# Fitting a nanobody to a bacterial head-tail adaptor protein

The site on this bacterial head-tail adaptor protein poses a mixed chemical problem. Its strands and loops set valines and leucines beside tyrosines, amides and charged arginines. A binder has to cover the greasy surface while compensating any polar group it takes away from water.

Target sequence: MYYLRPGNLYKDFVIEPLMAEKSTTGRAATKYDTESRQLLRGVLSDASPEVIERFSQNAHPVTHQIVQRGKPKAKDGDRLILENRAYYVEGVDPLGNLGLYTLYYVQQREDTHNGN

Starting nanobody (VHH): QVQLVESGGGLVQAGGSLRLSCAASGLTLSKVISGWFRQAPGKEREFVAAILPTGVKLYADSVKGRFTISRDNSKNTQYLQMNSLKPEDTAVYYCAATYILGEFEPEDYDYWGQGTQVTVSS

The two are predicted to dock like this:
Amino acid sequence: MYYLRPGNLYKDFVIEPLMAEKSTTGRAATKYDTESRQLLRGVLSDASPEVIERFSQNAHPVTHQIVQRGKPKAKDGDRLILENRAYYVEGVDPLGNLGLYTLYYVQQREDTHNGN
Amino acid sequence: QVQLVESGGGLVQAGGSLRLSCAASGLTLSKVISGWFRQAPGKEREFVAAILPTGVKLYADSVKGRFTISRDNSKNTQYLQMNSLKPEDTAVYYCAATYILGEFEPEDYDYWGQGTQVTVSS
């Protein structure tokens, strides 16, 4: 489904929206909609030193930023999948209220098979 | 009238450094996508780096880790710090700007400088 575009900085991220299912025991389970197939076309960059410092004392440190054209397609808590890598959305900045672009602050995590 | 004026090009030995400047008038660099392209002899103009209004910085793979783009909003000037220069970096470097986020191709940029020559000798 997804393919690289020659000479282009943009990547196609699959949006997996955060979904929550609560069990009858009250334990909340974090679940993502892996059937979404919605795409976010964005440019991935390393987080700037200022962004890293801004999030350094949070429970979820930011590792990267993603720039998307237009209004937000993903929200806080969603994850964005590029090949075998997951980028968890820790913040969304819908810069330029004229709909010019959106900045995502994201954390890259290893394969979730390892329990993280 | 929009003007982009590059400076700082020249001759440098491989492994050396140069800092390019692009002073803008007629537009505010903090409100645009601005950056650098380069064109080597016999080749097409290629993307080097961009800085967005937000301060997000983007680089071509060939220069990542060696070049740093920056912007001084008080001087309405952007810079390209070029370290660890290689002969392959020899080109005319162009400052460019646009208001609309596109594909980072030359056709996406509305405003261009005249270019400054960078020559890296072995």
């Amino acid at each position: 489904m997804y393919y690289l575009r020659p000479g282009n900085l943009y990547k196609d991220f699959v949006i997996e929206p955060l979904m929550a299912e609560k069990s009858t025991t009250g334990r909340a389970a974090t679940k993502y909609d892996t059937e979404s197939r919605q795409l976010l076309r964005g440019v991935l960059s390393d987080a700037s030193p200022e962004v890293i410092e801004r999030f350094s004392q949070n429970a979820h440190p930011v590792t990267h930023q993603i720039v998307q054209r237009g209004k937000p397609k993903a929200k806080d808590g969603d994850r964005l999948i590029l090949e075998n890598r997951a980028y968890y959305v820790e913040g969304v900045d819908p810069l330029g209220n004229l709909g010019l672009y959106t900045l995502y602050y994201v954390q890259q995590r290893e394969d979730t098979h390892n329990g993280n | 009238q929009v003007q982009l004026v590059e400076s700082g090009g020249g001759l440098v030995q491989a492994g050396g450094s140069l800092r390019l400047s692009c002073a803008a008038s007629g537009l505010t660099l903090s409100k645009v996508i601005s950056g650098w392209f380069r064109q080597a002899p016999g080749k097409e103009r290629e993307f080097v780096a961009a800085i967005l209004p937000t301060g997000v910085k983007l680089y071509a793979d060939s220069v990542k880790g060696r070049f740093t783009i920056s912007r001084d909003n008080s001087k309405n000037t952007q810079y390209l710090q070029m370290n660890s220069l290689k002969p392959e970096d020899t080109a005319v470097y162009y400052c460019a700007a646009t208001y609309i986020l596109g594909e980072f191709e030359p056709e996406d940029y509305d405003y261009w400088g005249q270019g400054t020559q960078v020559t890296v000798s072995s």

All structures and outcomes here come from computation, and none from experiment. Residues are numbered sequentially along each chain, without an antibody numbering scheme. Every change is in the binder, and each variant is compared with the parent sequence, meaning the best design up to that point.

## CDR2 and its neighbouring loops

Would L29→R, P53→I and K57→T together hurt how the binder sticks to the target?

Result: Yes, they are predicted to hurt, and the parent sequence stays. Binder L29, in CDR1, has no lasting target contact, while P53 and K57, in CDR2, only graze target Y101 and S45 respectively. The variant has no reliable docked arrangement, and these faint contacts do not explain why.

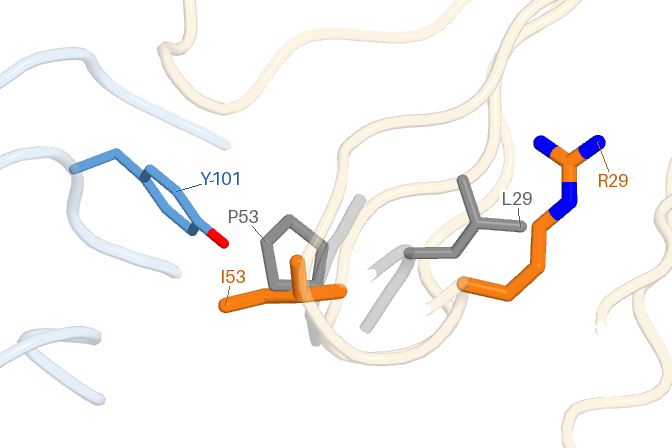
P53→I and L29→R are shown with target Y101, with old side chains in gray, new ones in orange and target residues in blue. In every panel, a dashed line is a polar contact in that particular model; the discussion ignores those that don't recur across predictions.

Does the variant with T54→V and Y99→K bind less well than the parent sequence?

Result: No, it is predicted to bind better, and both changes carry forward. In CDR2, binder T54 rests against target L95 and L103, whereas valine keeps only L95. Position 99, in CDR3, makes no steady contact as either residue. Replacing a hydroxyl with a methyl may suit a leucine neighbour, but the contacts offer no clear reason for the gain.

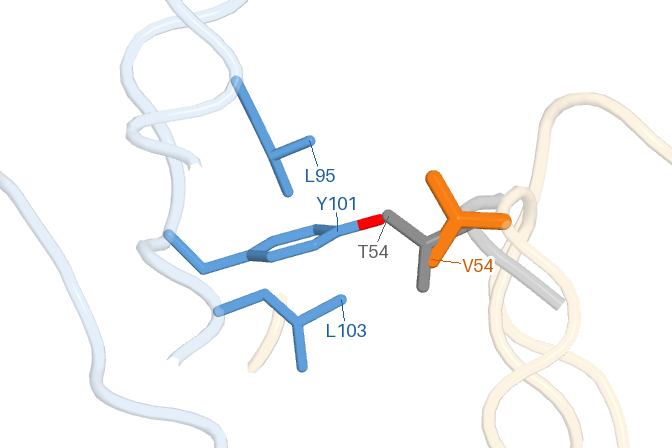
T54→V is shown with target L95, Y101 and L103.

## The CDR3 tip and the hydrophobic strands

Do L52→I, G102→A and E103→D weaken or strengthen the grip?

Result: They greatly weaken the predicted grip and are dropped. In the parent sequence, binder L52 lies against target V67, and the G102 backbone hydrogen-bonds to target Y10. Binder E103 leans on that tyrosine and forms salt bridges with target R41 and R69. The variant cannot be placed with confidence. Aspartate's shorter reach or alanine's added methyl could matter, but neither is isolated.

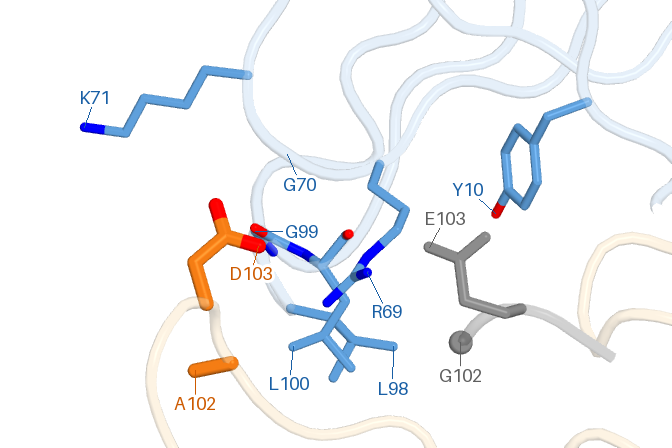
E103→D and G102→A are overlaid on the earlier design's pose, near target Y10, R69 and L100.

Are L52→I, L58→R and G102→S tolerated without loss of affinity?

Result: No, much predicted affinity is lost, and no dependable pose remains. Besides altering the contacts with target V67 and Y10, this variant puts a charge where binder L58, in CDR2, covers target V43. Arginine is an unlikely partner for valine, although any of the changes could be responsible.

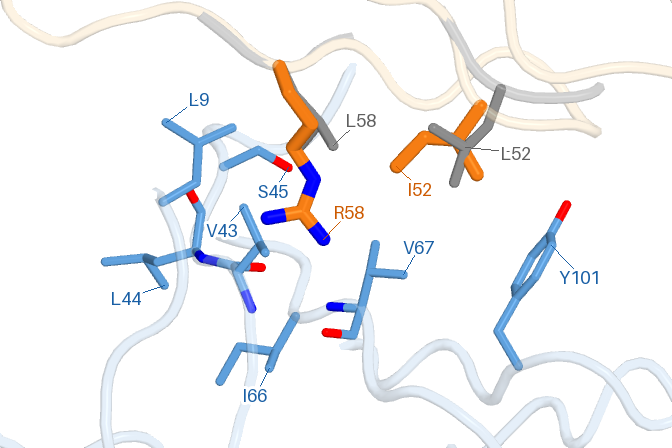
L58→R and L52→I are overlaid on the earlier design's pose, near target L9, V43 and V67.

In which direction does G102→M shift affinity?

Result: Steeply downward in the prediction, with no convincing placement on the target. Binder G102 bonds to target Y10 through its backbone. Glycine takes little room and allows unusual backbone angles, so methionine probably crowds or reshapes this part of the loop.

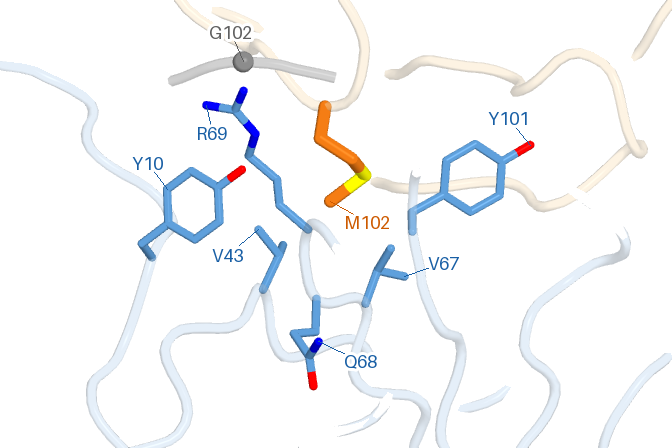
G102→M is shown with target Y10, V67, R69 and Y101.

Would E103→Q hurt binding?

Result: Yes, it is predicted to hurt badly, leaving the pose uncertain. Glutamine is about the size of glutamate but neutral, so it cannot replace the salt bridges to target R41 and R69. This suggests that the charge itself matters.

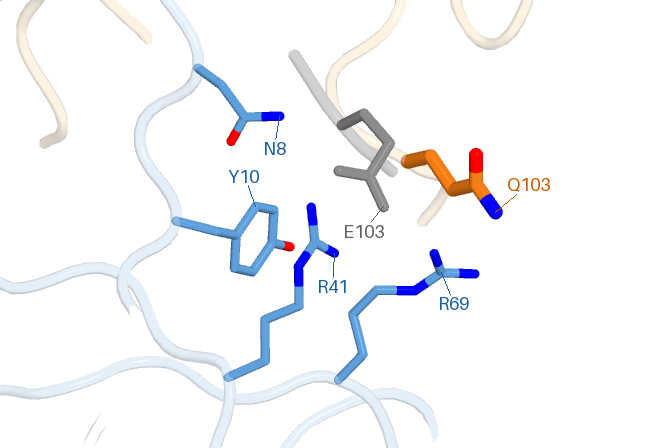
E103→Q is overlaid on the earlier design's pose, with target N8, Y10, R41 and R69.

Does the variant with L58→T and E103→Q bind less well than the parent sequence?

Result: Yes, far less well by prediction, again without a reliable pose. Threonine offers target V43 less hydrophobic surface than leucine does. However, E103→Q already causes a large loss alone, so we learn little about binder position 58.

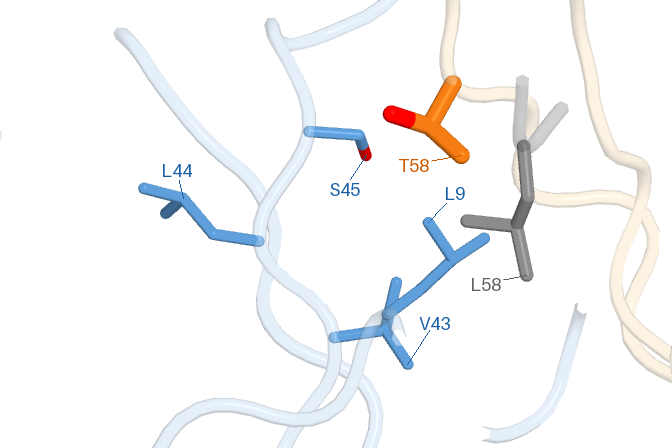
L58→T is shown with target L9, V43, L44 and S45.

Do L58→F and E105→R weaken or strengthen the grip?

Result: They sharply weaken the modelled grip, and the docking is uncertain. Phenylalanine may be too bulky for the place beside target V43. Binder E105, in CDR3, has no steady contact here, but reversing its charge near an arginine-rich site could also be costly.

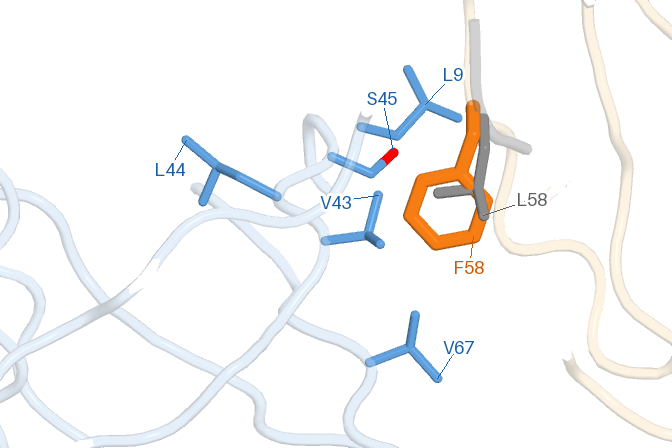
L58→F is shown with target L9, V43, S45 and V67.

## CDR2 along the target's strands

Is P53→D tolerated without loss of affinity?

Result: Yes, and predicted affinity even improves, so D53 joins the parent sequence. Proline only brushes target Y101, while aspartate both presses against it and hydrogen-bonds to it. A carboxylate is a good acceptor for a tyrosine hydroxyl, which plausibly explains the gain.

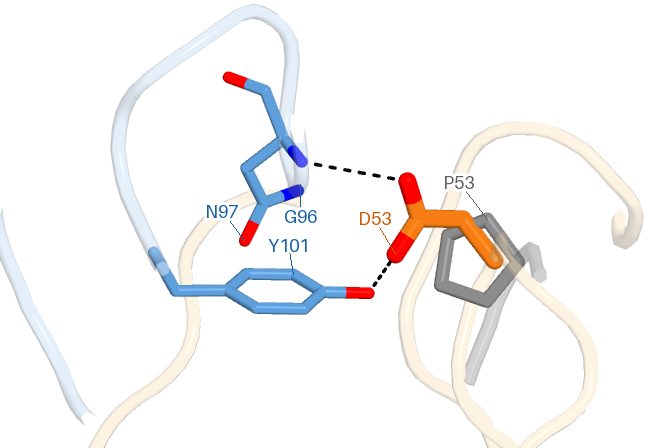
P53→D is shown with target G96, N97 and Y101.

In which direction do V56→H, K57→T and L58→I shift affinity?

Result: Upward in the prediction, and all three are kept. Binder V56 touches target L103. Histidine retains that contact, reaches target V67 and Q65, and hydrogen-bonds to the glutamine. Binder T57 gives up the backbone hydrogen bond that K57 makes to target S45, while I58 still covers target V43. Histidine's flat, polar ring seems suited to this mixed patch, but the credit belongs to the set.

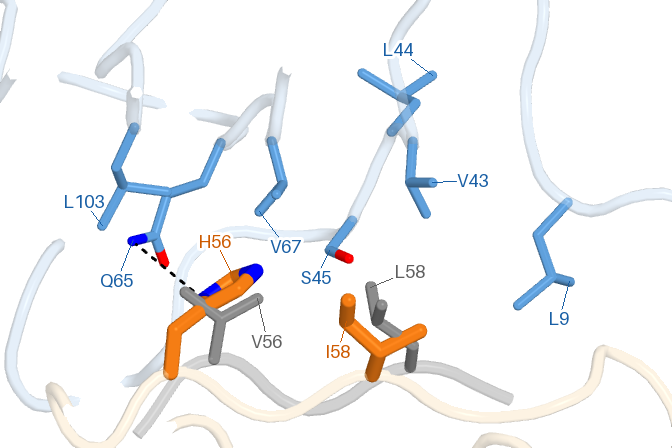
V56→H and L58→I are shown with target V43, Q65, V67 and L103.

## CDR3 beside target Y10

Would E103→A hurt binding?

Result: Yes, the predicted damage is large, and no trustworthy pose is found. Binder E103 now hydrogen-bonds to target N8 as well as engaging Y10, R41 and R69. Alanine lacks both the reach and the charge, and its outcome, like glutamine's, points to a need for the carboxylate.

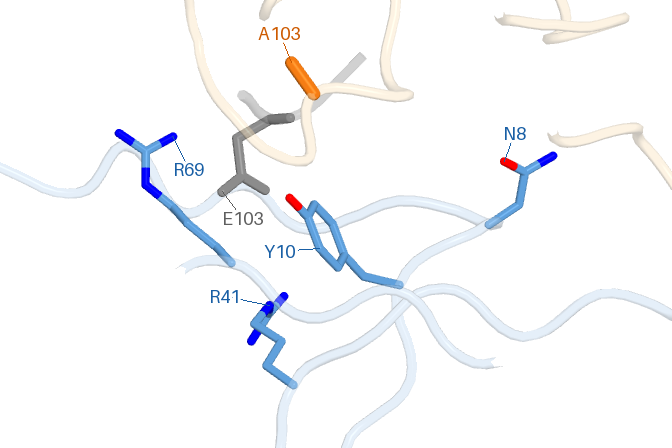
E103→A is shown with target N8, Y10, R41 and R69.

Does the G102→S variant bind less well than the parent sequence?

Result: Yes, it is predicted to bind less well, so glycine stays. Serine preserves the backbone hydrogen bond to target Y10, but neighbouring binder L101 loses its backbone bond to target N97. Even a small side chain appears to disturb the loop.

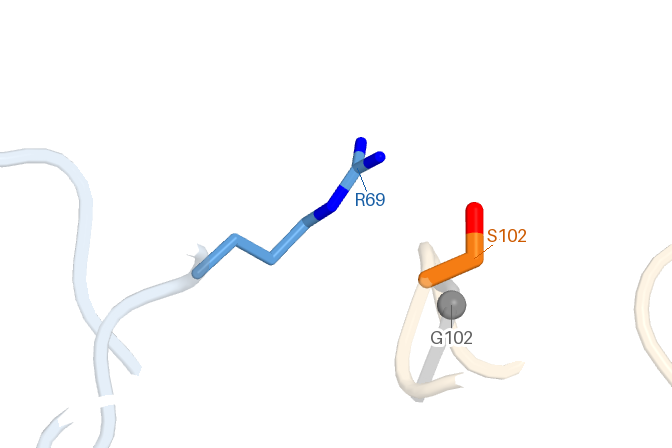
G102→S is shown with target R69.

## Around target V67, N97 and Y101

Do L52→M and D53→Y weaken or strengthen the grip?

Result: They weaken the predicted grip considerably. Binder L52 contacts target V67 and Y101, but methionine keeps only Y101. Binder D53 hydrogen-bonds to target Y101 and the N97 backbone. Tyrosine trades these bonds for one to the target G99 backbone, lying against G99 and Y101. Binder K99 and L101 also lose their backbone bonds to target N97, suggesting that the pair unsettles the fit against this target loop.

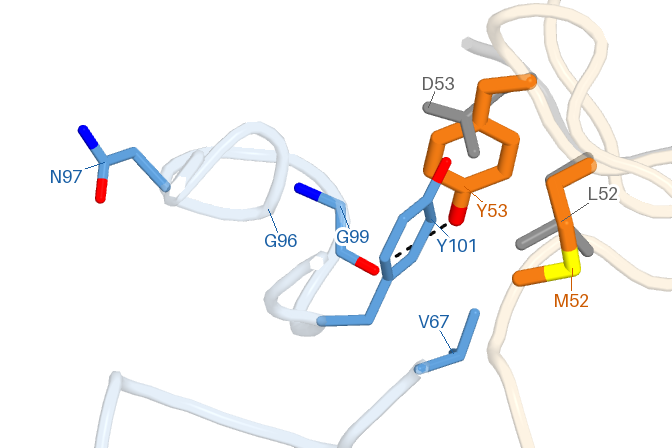
D53→Y and L52→M are shown with target V67, N97, G99 and Y101.

Is L101→R tolerated without loss of affinity?

Result: No, predicted affinity falls a long way, and the pose becomes doubtful. Binder L101 nestles against target R69 and Y101, with backbone hydrogen bonds to R69 and N97. Arginine would bring a longer, positive side chain next to target R69, probably causing repulsion or crowding.

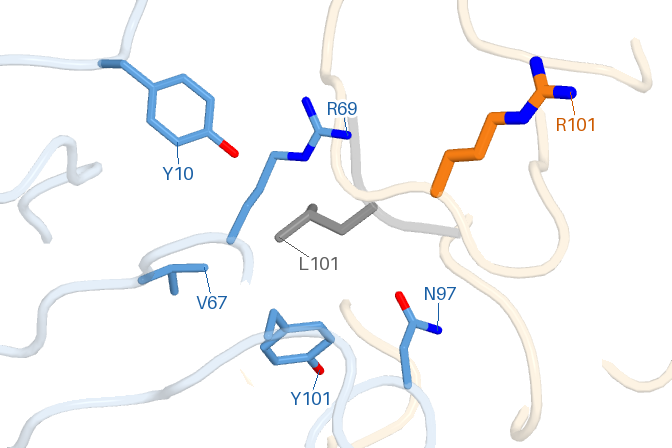
L101→R is overlaid on the earlier design's pose, with target V67, R69, N97 and Y101.

In which direction do V54→Y and I58→Y shift affinity?

Result: Far downward, according to the model, with no secure placement. Binder V54 now only skims target G96, Y101 and L103, while I58 sits on target V43. The rings may be too large for these spaces. That would fit the earlier L58→F variant, though neither case isolates position 58.

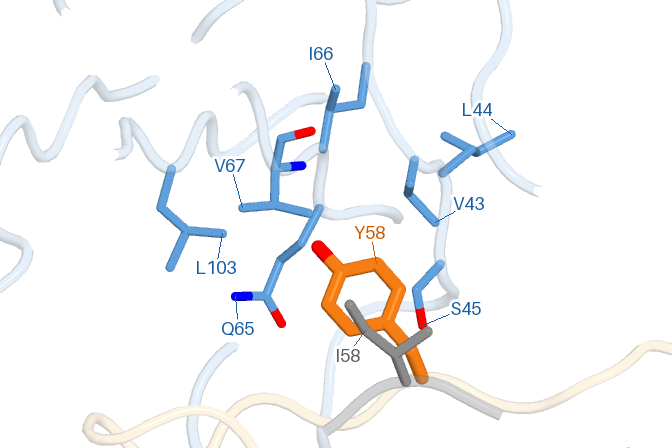
I58→Y is shown with target V43, S45, Q65 and V67.

Would H56→V and L101→F hurt binding?

Result: Yes, they are predicted to hurt severely. Binder V56 keeps target L103 but loses Q65 and V67. Binder F101 adds target V67 to its contacts with R69 and Y101, yet the backbone bonds to R69 and N97 vanish, as does binder K99's bond to N97. Elsewhere, binder D53 gains packing with target N97, and binder T57 a backbone bond to target S45. These gains apparently cannot offset the lost hydrogen bonds.

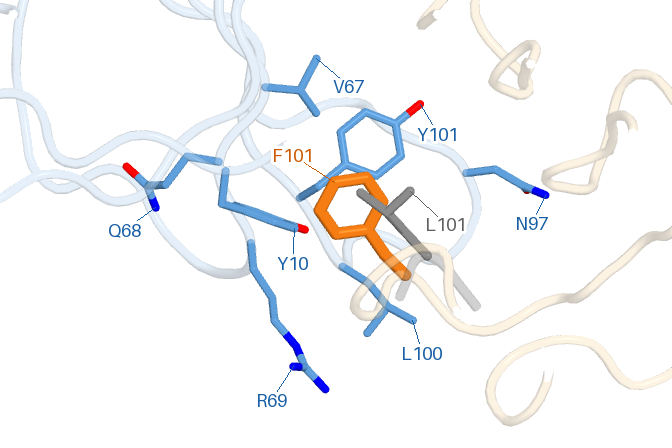
L101→F is shown with target V67, R69, N97 and Y101.

Does the D53→P variant bind less well than the parent sequence?

Result: Yes, predicted binding is weaker, so aspartate stays. Proline still lies against target Y101 but lacks aspartate's hydrogen bonds to Y101 and N97. Binder K99 and L101 lose their bonds to target N97, and binder E107 its salt bridge to target R5. D53 therefore seems to support contacts beyond its own.

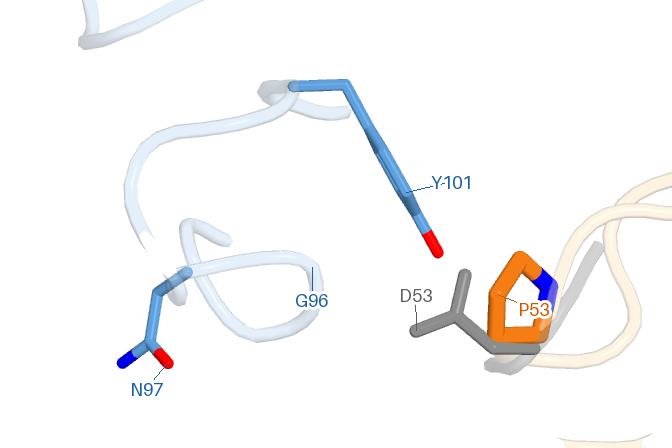
D53→P is shown with target G96, N97 and Y101.

## What this target wants from a binder

The best design carries P53→D, T54→V, V56→H, K57→T, L58→I and Y99→K. It is predicted to bind far better than the starting nanobody, and its interface is modelled with confidence.

Final sequence: QVQLVESGGGLVQAGGSLRLSCAASGLTLSKVISGWFRQAPGKEREFVAAILDVGHTIYADSVKGRFTISRDNSKNTQYLQMNSLKPEDTAVYYCAATKILGEFEPEDYDYWGQGTQVTVSS

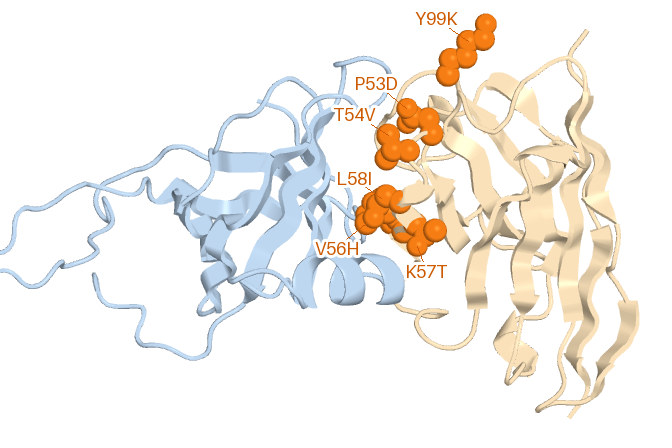
The final complex shows the target in pale blue, the binder in pale orange and the side chains that differ from the start as orange spheres.

In the binder's CDR3, the predictions favor glutamate at 103 to meet target R41 and R69, glycine at 102 beside target Y10, and leucine at 101 against target R69 and Y101. In CDR2, they favor aspartate at 53 to hydrogen-bond with target Y101 and N97. With less certainty, because these positions change only alongside others, they favor histidine at 56 by target Q65, leucine at 52 over target V67, and compact aliphatic residues at 54 and 58.

The final model also has binder F47 and F104 covering target L9, and binder I100 against target L100. Salt bridges link binder E105 and E107 to target R5, and binder K64 to target D46. None of these binder positions is tested alone.

The predictions argue against removing the charge at binder 103, adding a side chain at 102, or placing arginine at 101. More tentatively, they discourage aromatic rings at 53, 54, 58 and 101. Overall, they favor modest hydrophobic side chains that leave the surrounding hydrogen bonds and salt bridges intact.